The target is a DUF2630 family protein from Nocardioides.

Target sequence: MTWSETKRRWHIMREIEDLFVADPTATLPWNDELAELFGDRDHLVTALRYRWQLTRQAQLDTDSPEPAWDEQRVRVEKRTQTMLRILDRAATEEQGGHRAVA

Starting minibinder: SGAYKKLLARLGEIIEVILLYIASLAGEKPTKELSSFLARFNAHLSRYLNLKERIERADPEERAKLVVQLQELAKKNAKLTDELHEYVAAN

Modelled complex:
Amino acid sequence: MTWSETKRRWHIMREIEDLFVADPTATLPWNDELAELFGDRDHLVTALRYRWQLTRQAQLDTDSPEPAWDEQRVRVEKRTQTMLRILDRAATEEQGGHRAVA
Amino acid sequence: SGAYKKLLARLGEIIEVILLYIASLAGEKPTKELSSFLARFNAHLSRYLNLKERIERADPEERAKLVVQLQELAKKNAKLTDELHEYVAAN
């Protein structure tokens, strides 16, 4: 995968994250560009899980003596759990039917 | 005064894109070198996230000190990125 393709995939994953933040009931987007970049819906779901696990792991690896960091970690973990739960729901809906979204 | 916000946004993107790029190069069985790059960029991401949260909560005096640390991280990340590109070109 090229550098340019990786940057485009990252921006799309950011857009999907923003979509799910704004609407936890949203369906997983799917269109010709996504098919070209990710191949299929399962690969898109896998990429999203990987990105959010990467962020969560980085938060867990951060050691800070500051008292406020524990609260920050809790907020980030809760947000990550919420996003993964939304993704799991959206992925299950896709298995029950095919959806095309522009 | 607002210049640090652009650095925050760009550095975060750069580190995350690099991590995704390394993962795509590594596949299921990364070389020892790619695993090392992955771990080192993950450490940069962890430091970045810590700085981002502290900067967002800081008063102006504390924020100025944290922005210096962010700039230092950006320099370290650029150097490590150069090392990655040299490795990729050689292999």
């Amino acid at each position: 995968m090229t550098w340019s393709e990786t940057k485009r995939r990252w921006h799309i994953m950011r857009e999907i994250e923003d979509l799910f933040v704004a609407d936890p009931t949203a369906t997983l987007p799917w269109n010709d560009e996504l098919a070209e970049l990710f191949g299929d819906r399962d690969h898109l779901v896998t990429a999203l899980r990987y990105r959010w696990q990467l962020t969560r792991q980085a938060q867990l690896d951060t050691d800070s003596p500051e008292p406020a960091w524990d609260e920050q970690r809790v907020r980030v973990e809760k947000r990550t759990q919420t996003m993964l739960r939304i993704l799991d729901r959206a992925a299950t809906e896709e298995q029950g039917g095919h959806r095309a979204v522009a | 005064s607002g210049a640090y916000k652009k650095l925050l946004a760009r550095l975060g993107e750069i580190i995350e894109v690099i991590l995704l790029y390394i993962a795509s190069l590594a596949g299921e069985k990364p070389t020892k070198e790619l695993s090392s790059f992955l771990a080192r960029f993950n450490a940069h991401l962890s430091r970045y996230l810590n700085l981002k949260e502290r900067i967002e909560r800081a008063d102006p005096e504390e924020r100025a000190k944290l922005v210096v640390q962010l700039q230092e991280l950006a320099k370290k990340n650029a150097k490590l990125t150069d090392e990655l590109h040299e490795y990729v070109a050689a292999n």

All structures and binding outcomes described here were predicted computationally, not measured.

## Variant 1: L19→H

After L19→H, in the binder's first helix, the predicted affinity for the target was about the same. The leucine had rested against the target's L54, and the more polar histidine did too. Elsewhere, the binder's Y21 picked up a contact with target T2, and its E28 formed a hydrogen bond to the backbone of target M1. These additions brought no clear benefit, so the starting sequence remained the working design.

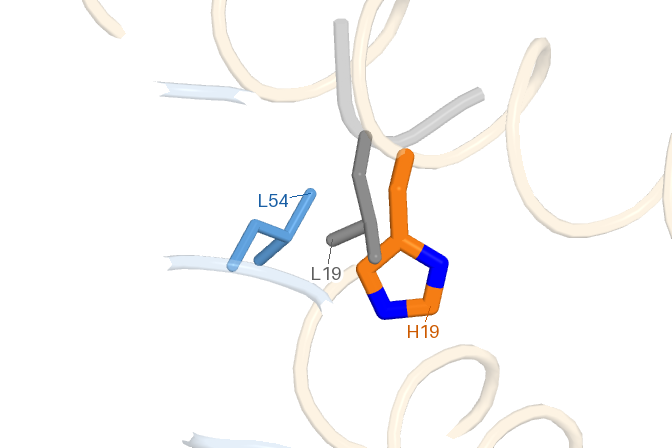
L19→H beside target L54, with the old side chain in gray, the new one in orange and the target's residue in blue. Only one of the repeated predictions is pictured each time, with dashes for its possible hydrogen bonds; the text counts only contacts that most of the models share.

## Variant 2: L49→E

The modelled interface after L49→E, in the second helix, was far less stable. The leucine had lain against the target's Q59, but with glutamate there the binder could not be placed reliably, leaving no new contacts to interpret. One plausible reason is that a charged group gives up favorable interactions with water when it enters an interface, and may have found nothing here to compensate. The leucine stayed.

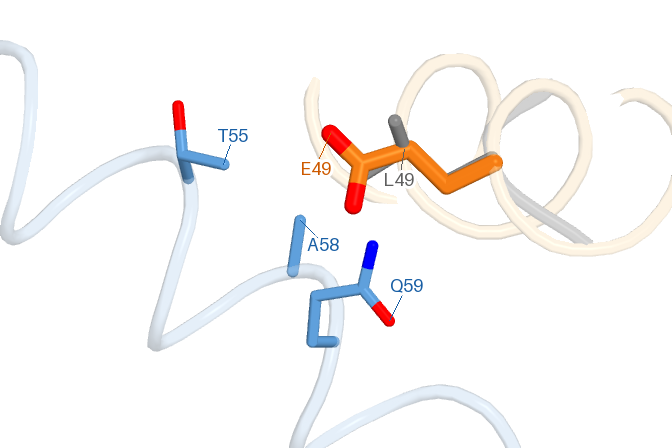
L49→E laid onto the earlier design's pose, with target T55, A58 and Q59.

## Variant 3: I18→M

For I18→M, in the first helix, the computed binding was essentially unaltered. Isoleucine had touched the target's W3, and methionine met the same ring. The two are hydrophobic and similar in volume, and exchanging a branched side chain for a flexible one apparently made little difference. The edit was not kept.

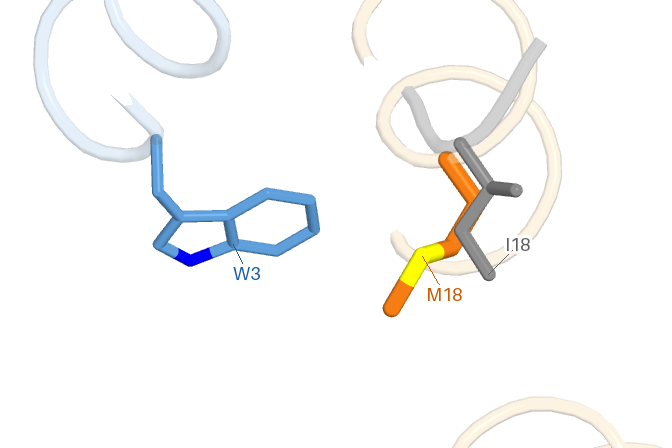
I18→M next to the target's W3.

## Variant 4: L38→M

The L38→M variant was predicted to bind about as strongly as the working design. This second-helix position only grazed the target's Y50, whether it held leucine or methionine, so a conservative swap probably had little to act on. The contact between binder Y21 and target T2 appeared again, and again came with no clear gain. The working design was unchanged.

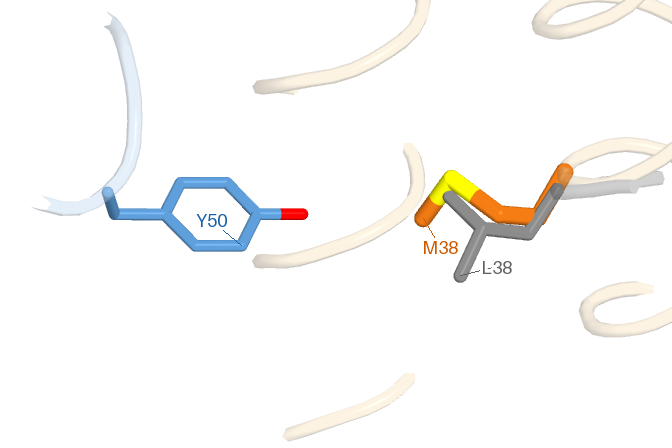
L38→M and the target's Y50.

## Variant 5: L19→I

After L19→I, the expected affinity stayed roughly where it was. Isoleucine preserved the contact with target L54. Around it, binder Y21 gained target T2 and binder L49 gained target A58, while binder L20 lost target M13. Leucine, histidine and isoleucine had now all met the same partner with similar results, which suggests a fairly tolerant position. L19 was retained.

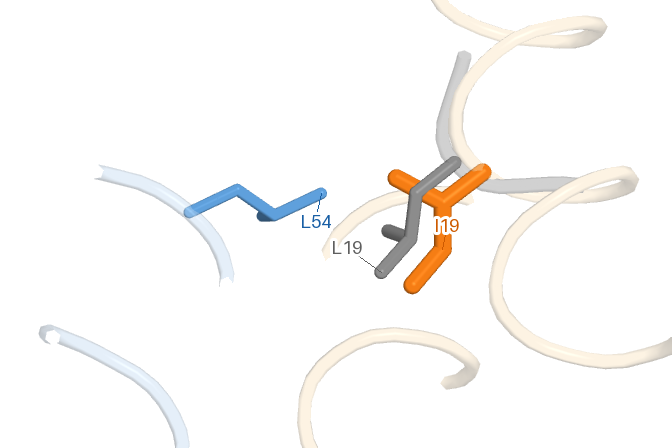
L19→I alongside the target's L54.

## Variant 6: I18→A

With I18→A, the predicted interface was far more stable. Alanine still touched the target's W3, despite having only a methyl group for a side chain, and H85 in the binder's third helix now reached that tryptophan too. Binder Y21 gained target T2, and binder L20 lost target M13.

Those last changes had also accompanied L19→I without improving it, which points toward W3 for the explanation. A smaller residue probably gave the bulky indole ring room to settle between the binder's first and third helices, room that neither isoleucine nor methionine offered. A18 became part of the working design.

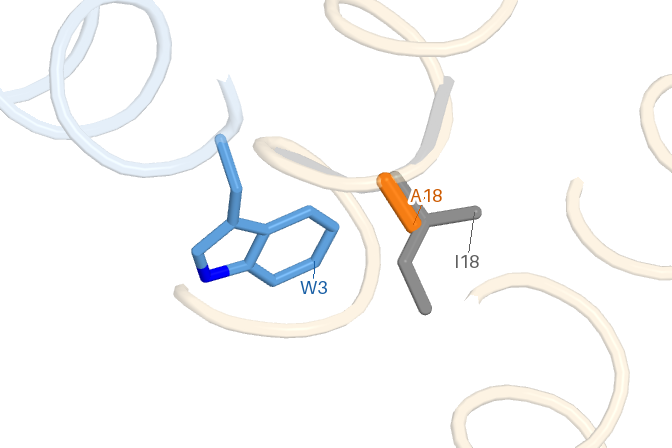
I18→A beside the target's W3.

## Variant 7: Y21→E

The calculation for Y21→E gave much weaker binding. In the working design, this first-helix tyrosine lay against T2, W3 and T6 near the start of the target chain. The glutamate variant yielded no dependable bound arrangement. Tyrosine offers a broad, flat surface to a tryptophan ring and to threonine methyl groups, and a smaller, charged side chain probably could not replace it. Y21 stayed.

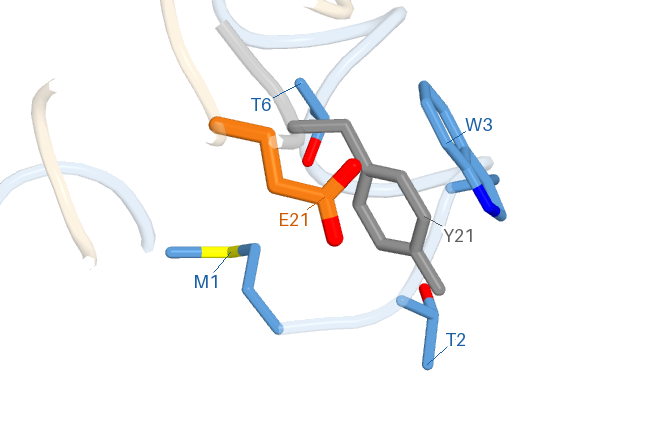
Y21→E with the target's M1, T2, W3 and T6.

## Variant 8: E53→F

The E53→F variant was predicted to bind more strongly. Glutamate at this second-helix position had touched the target's Q72 and formed a salt bridge with its R75. Phenylalanine gave up the salt bridge, kept Q72 and added the target's A68 and W69. Elsewhere, binder L20 regained target M13 and binder S46 settled against target A58, while binder L49 lost target Q59.

An exposed salt bridge is often worth little because water competes for both charges. Covering an alanine and a tryptophan with a nonpolar ring was plausibly the better trade. F53 joined A18 in the working design.

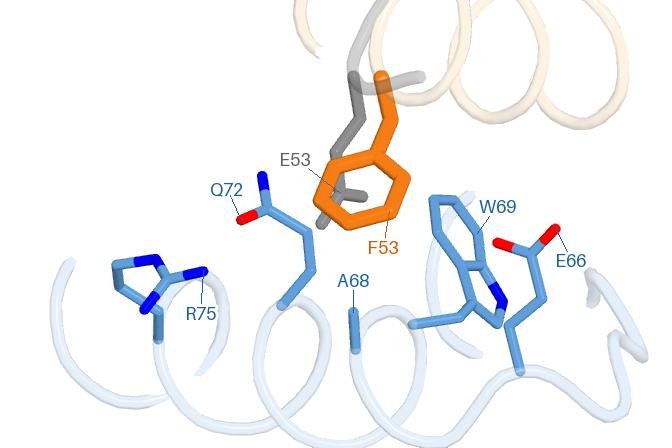
E53→F among the target's E66, A68, W69, Q72 and R75.

## Variant 9: F53→V

After F53→V, the modelled affinity was lower. Valine held on to the target's W69 and Q72 but no longer reached its A68. Binder L49 recovered target Q59, while binder S46 lost its packing against target A58. Being hydrophobic was apparently not enough to match phenylalanine, whose longer reach and flat face probably suited this patch better. The working design kept F53.

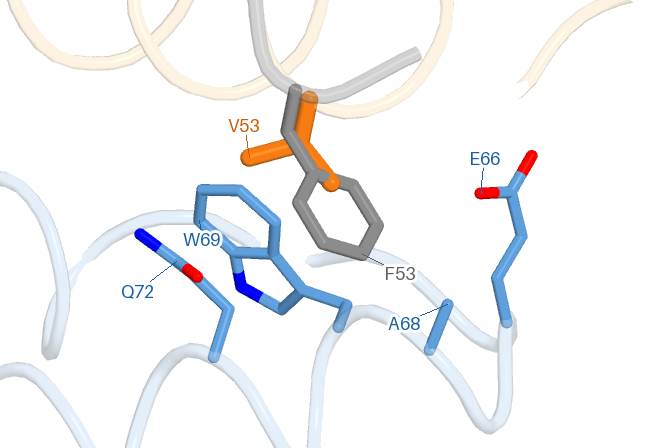
F53→V with the target's E66, A68, W69 and Q72.

## Variant 10: P60→D

The computed interface after P60→D was about as stable as before. This position lies at the beginning of the binder's third helix, and neither residue made a lasting contact with the target. Proline and aspartate are both common at the starts of helices, which may be why so large a chemical change passed quietly. It was not carried forward.

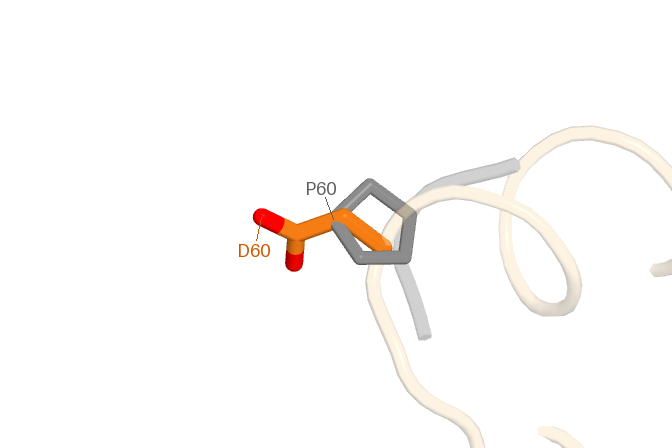
P60→D on the binder, with no target residue close enough to be drawn.

## Variant 11: K6→I

For K6→I, early in the first helix, the prediction was largely unaltered binding. Neither the charged lysine nor the nonpolar isoleucine engaged the target consistently. A contact between binder L49 and target Q59 returned elsewhere, without an evident effect on the outcome. K6 was left in place.

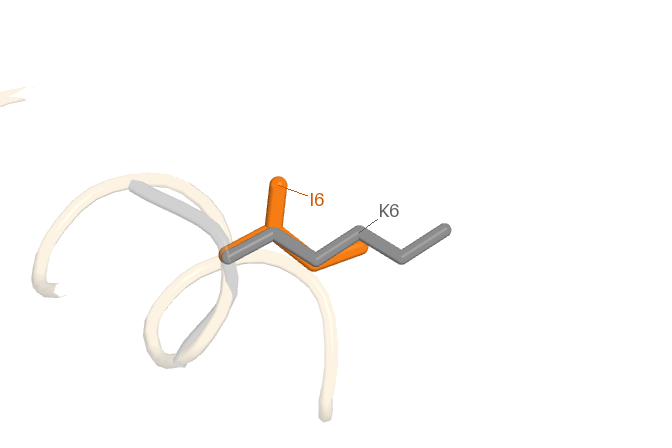
K6→I on the binder, with no target residue near enough to show.

## Variant 12: L49→Y

The L49→Y variant was expected to bind more strongly. In the working design, the leucine touched only the target's A58, whereas tyrosine spread across its T55, A58 and Q59. Binder E16 also gained target T55. In exchange, binder L20 lost target M13, and binder S46 lost both its packing against target A58 and a backbone hydrogen bond with target T62.

The larger ring spanned neighboring turns of the target helix, and that coverage seems to have outweighed the losses. Tyrosine also pairs a nonpolar face with an uncharged polar tip, which may suit this mixed surface where glutamate's full charge did not. Y49 was carried forward with A18 and F53.

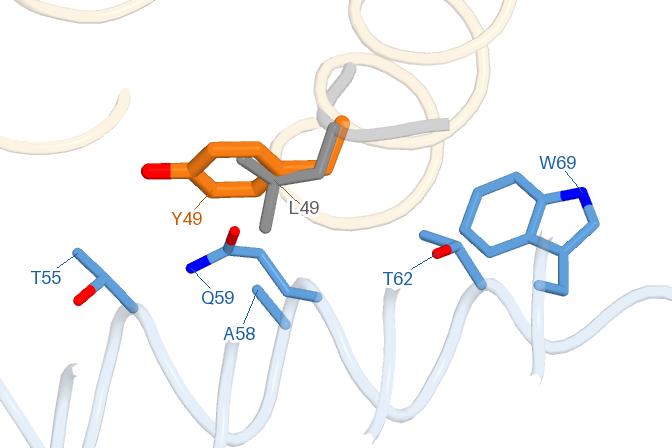
L49→Y with the target's T55, A58, Q59, T62 and W69.

## Variant 13: Q71→E

After Q71→E, in the third helix, the predicted affinity was much the same. Glutamine had no persistent partner on the target, and glutamate found none, although binder T81 picked up a contact with target W3. Unlike the glutamates tried at binder positions 21 and 49, this one lay outside the interface, where it could presumably stay in water. The edit was set aside.

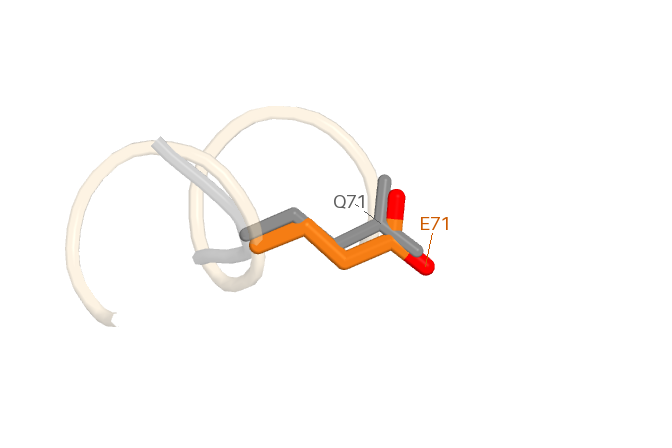
Q71→E on the binder, with no target residue within drawing range.

## Variant 14: A23→G

With A23→G, the modelled interface remained about as stable. Removing the methyl group from this first-helix position ended its contact with the target's Y50, which suggests that the contact had contributed little. A residue can sit at an interface without doing much to hold it together. The working design kept A23.

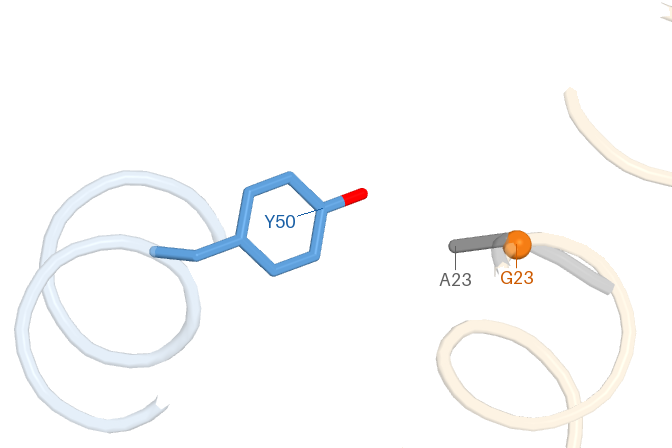
A23→G near the target's Y50.

## Variant 15: A18→M

The computed result for A18→M was weaker binding. Methionine touched the target's W3, as alanine had, but binder H85 lost its contact with that ring. Methionine had been neutral as a replacement for isoleucine, and both results fit the idea that a bulky residue here keeps the tryptophan away from the binder's third helix. A18 stayed.

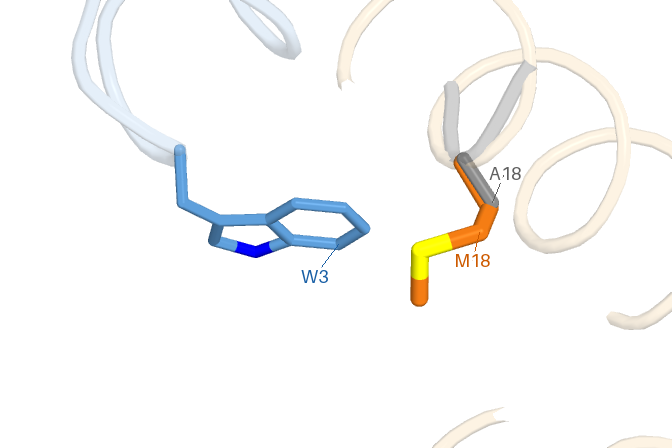
A18→M next to the target's W3.

## Variant 16: Y49→I

The Y49→I variant was predicted to bind less strongly. Isoleucine retained the target's A58 but fell short of its T55 and Q59. Binder E16 also lost target T55, and binder N50 lost target W69. The contact between binder L20 and target M13 returned, as did the backbone hydrogen bond between binder S46 and target T62, but these apparently did not make up the difference. Like leucine, isoleucine probably covered too little of the target helix to match tyrosine, and Y49 was kept.

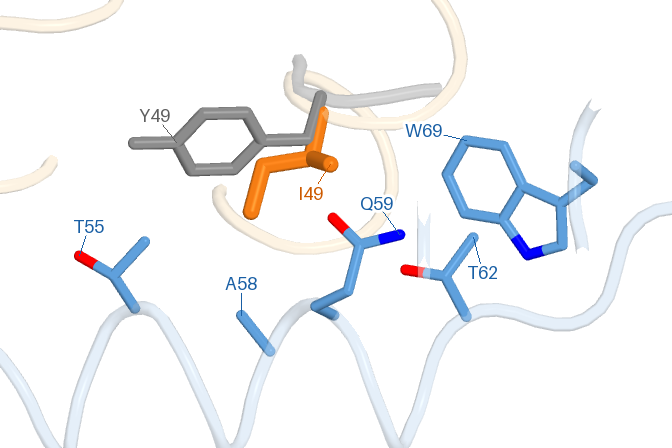
Y49→I with the target's T55, A58, Q59, T62 and W69.

## What this target wants from a binder

The best design overall carried I18→A, L49→Y and E53→F. It was predicted to bind far better than the starting sequence, and its interface was modelled with confidence.

Final minibinder: SGAYKKLLARLGEIIEVALLYIASLAGEKPTKELSSFLARFNAHLSRYYNLKFRIERADPEERAKLVVQLQELAKKNAKLTDELHEYVAAN

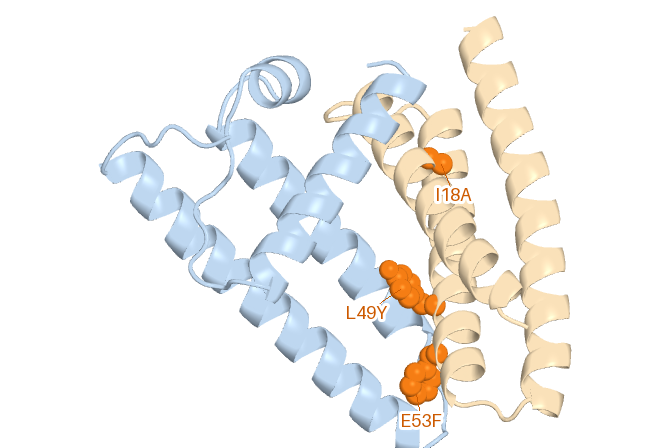
The whole final complex, with the target in pale blue, the binder in pale orange and the side chains changed by I18→A, L49→Y and E53→F as orange spheres.

The predictions favor a binder that surrounds the target's W3 without crowding it. That means a small side chain at binder position 18, where alanine beat isoleucine and methionine, and a broad one such as tyrosine at 21, with binder V17 and H85 also meeting the ring. Along the second helix, they favor large aromatic residues: tyrosine at 49 across the target's T55, A58 and Q59, and phenylalanine at 53 against its A68, W69 and Q72.

The binder's E13, E16, V17 and L20 gathered around target W10, with E13 hydrogen bonding to target H11 and E16 forming a salt bridge with target R51. These binder positions were never edited, so their preferences remain untested. The substitutions tried at binder positions 6, 19, 23, 38, 60 and 71 made little difference. What the predictions argue against is bulk at 18, glutamate at 21 or 49, and smaller aliphatic side chains in place of the rings at 49 and 53.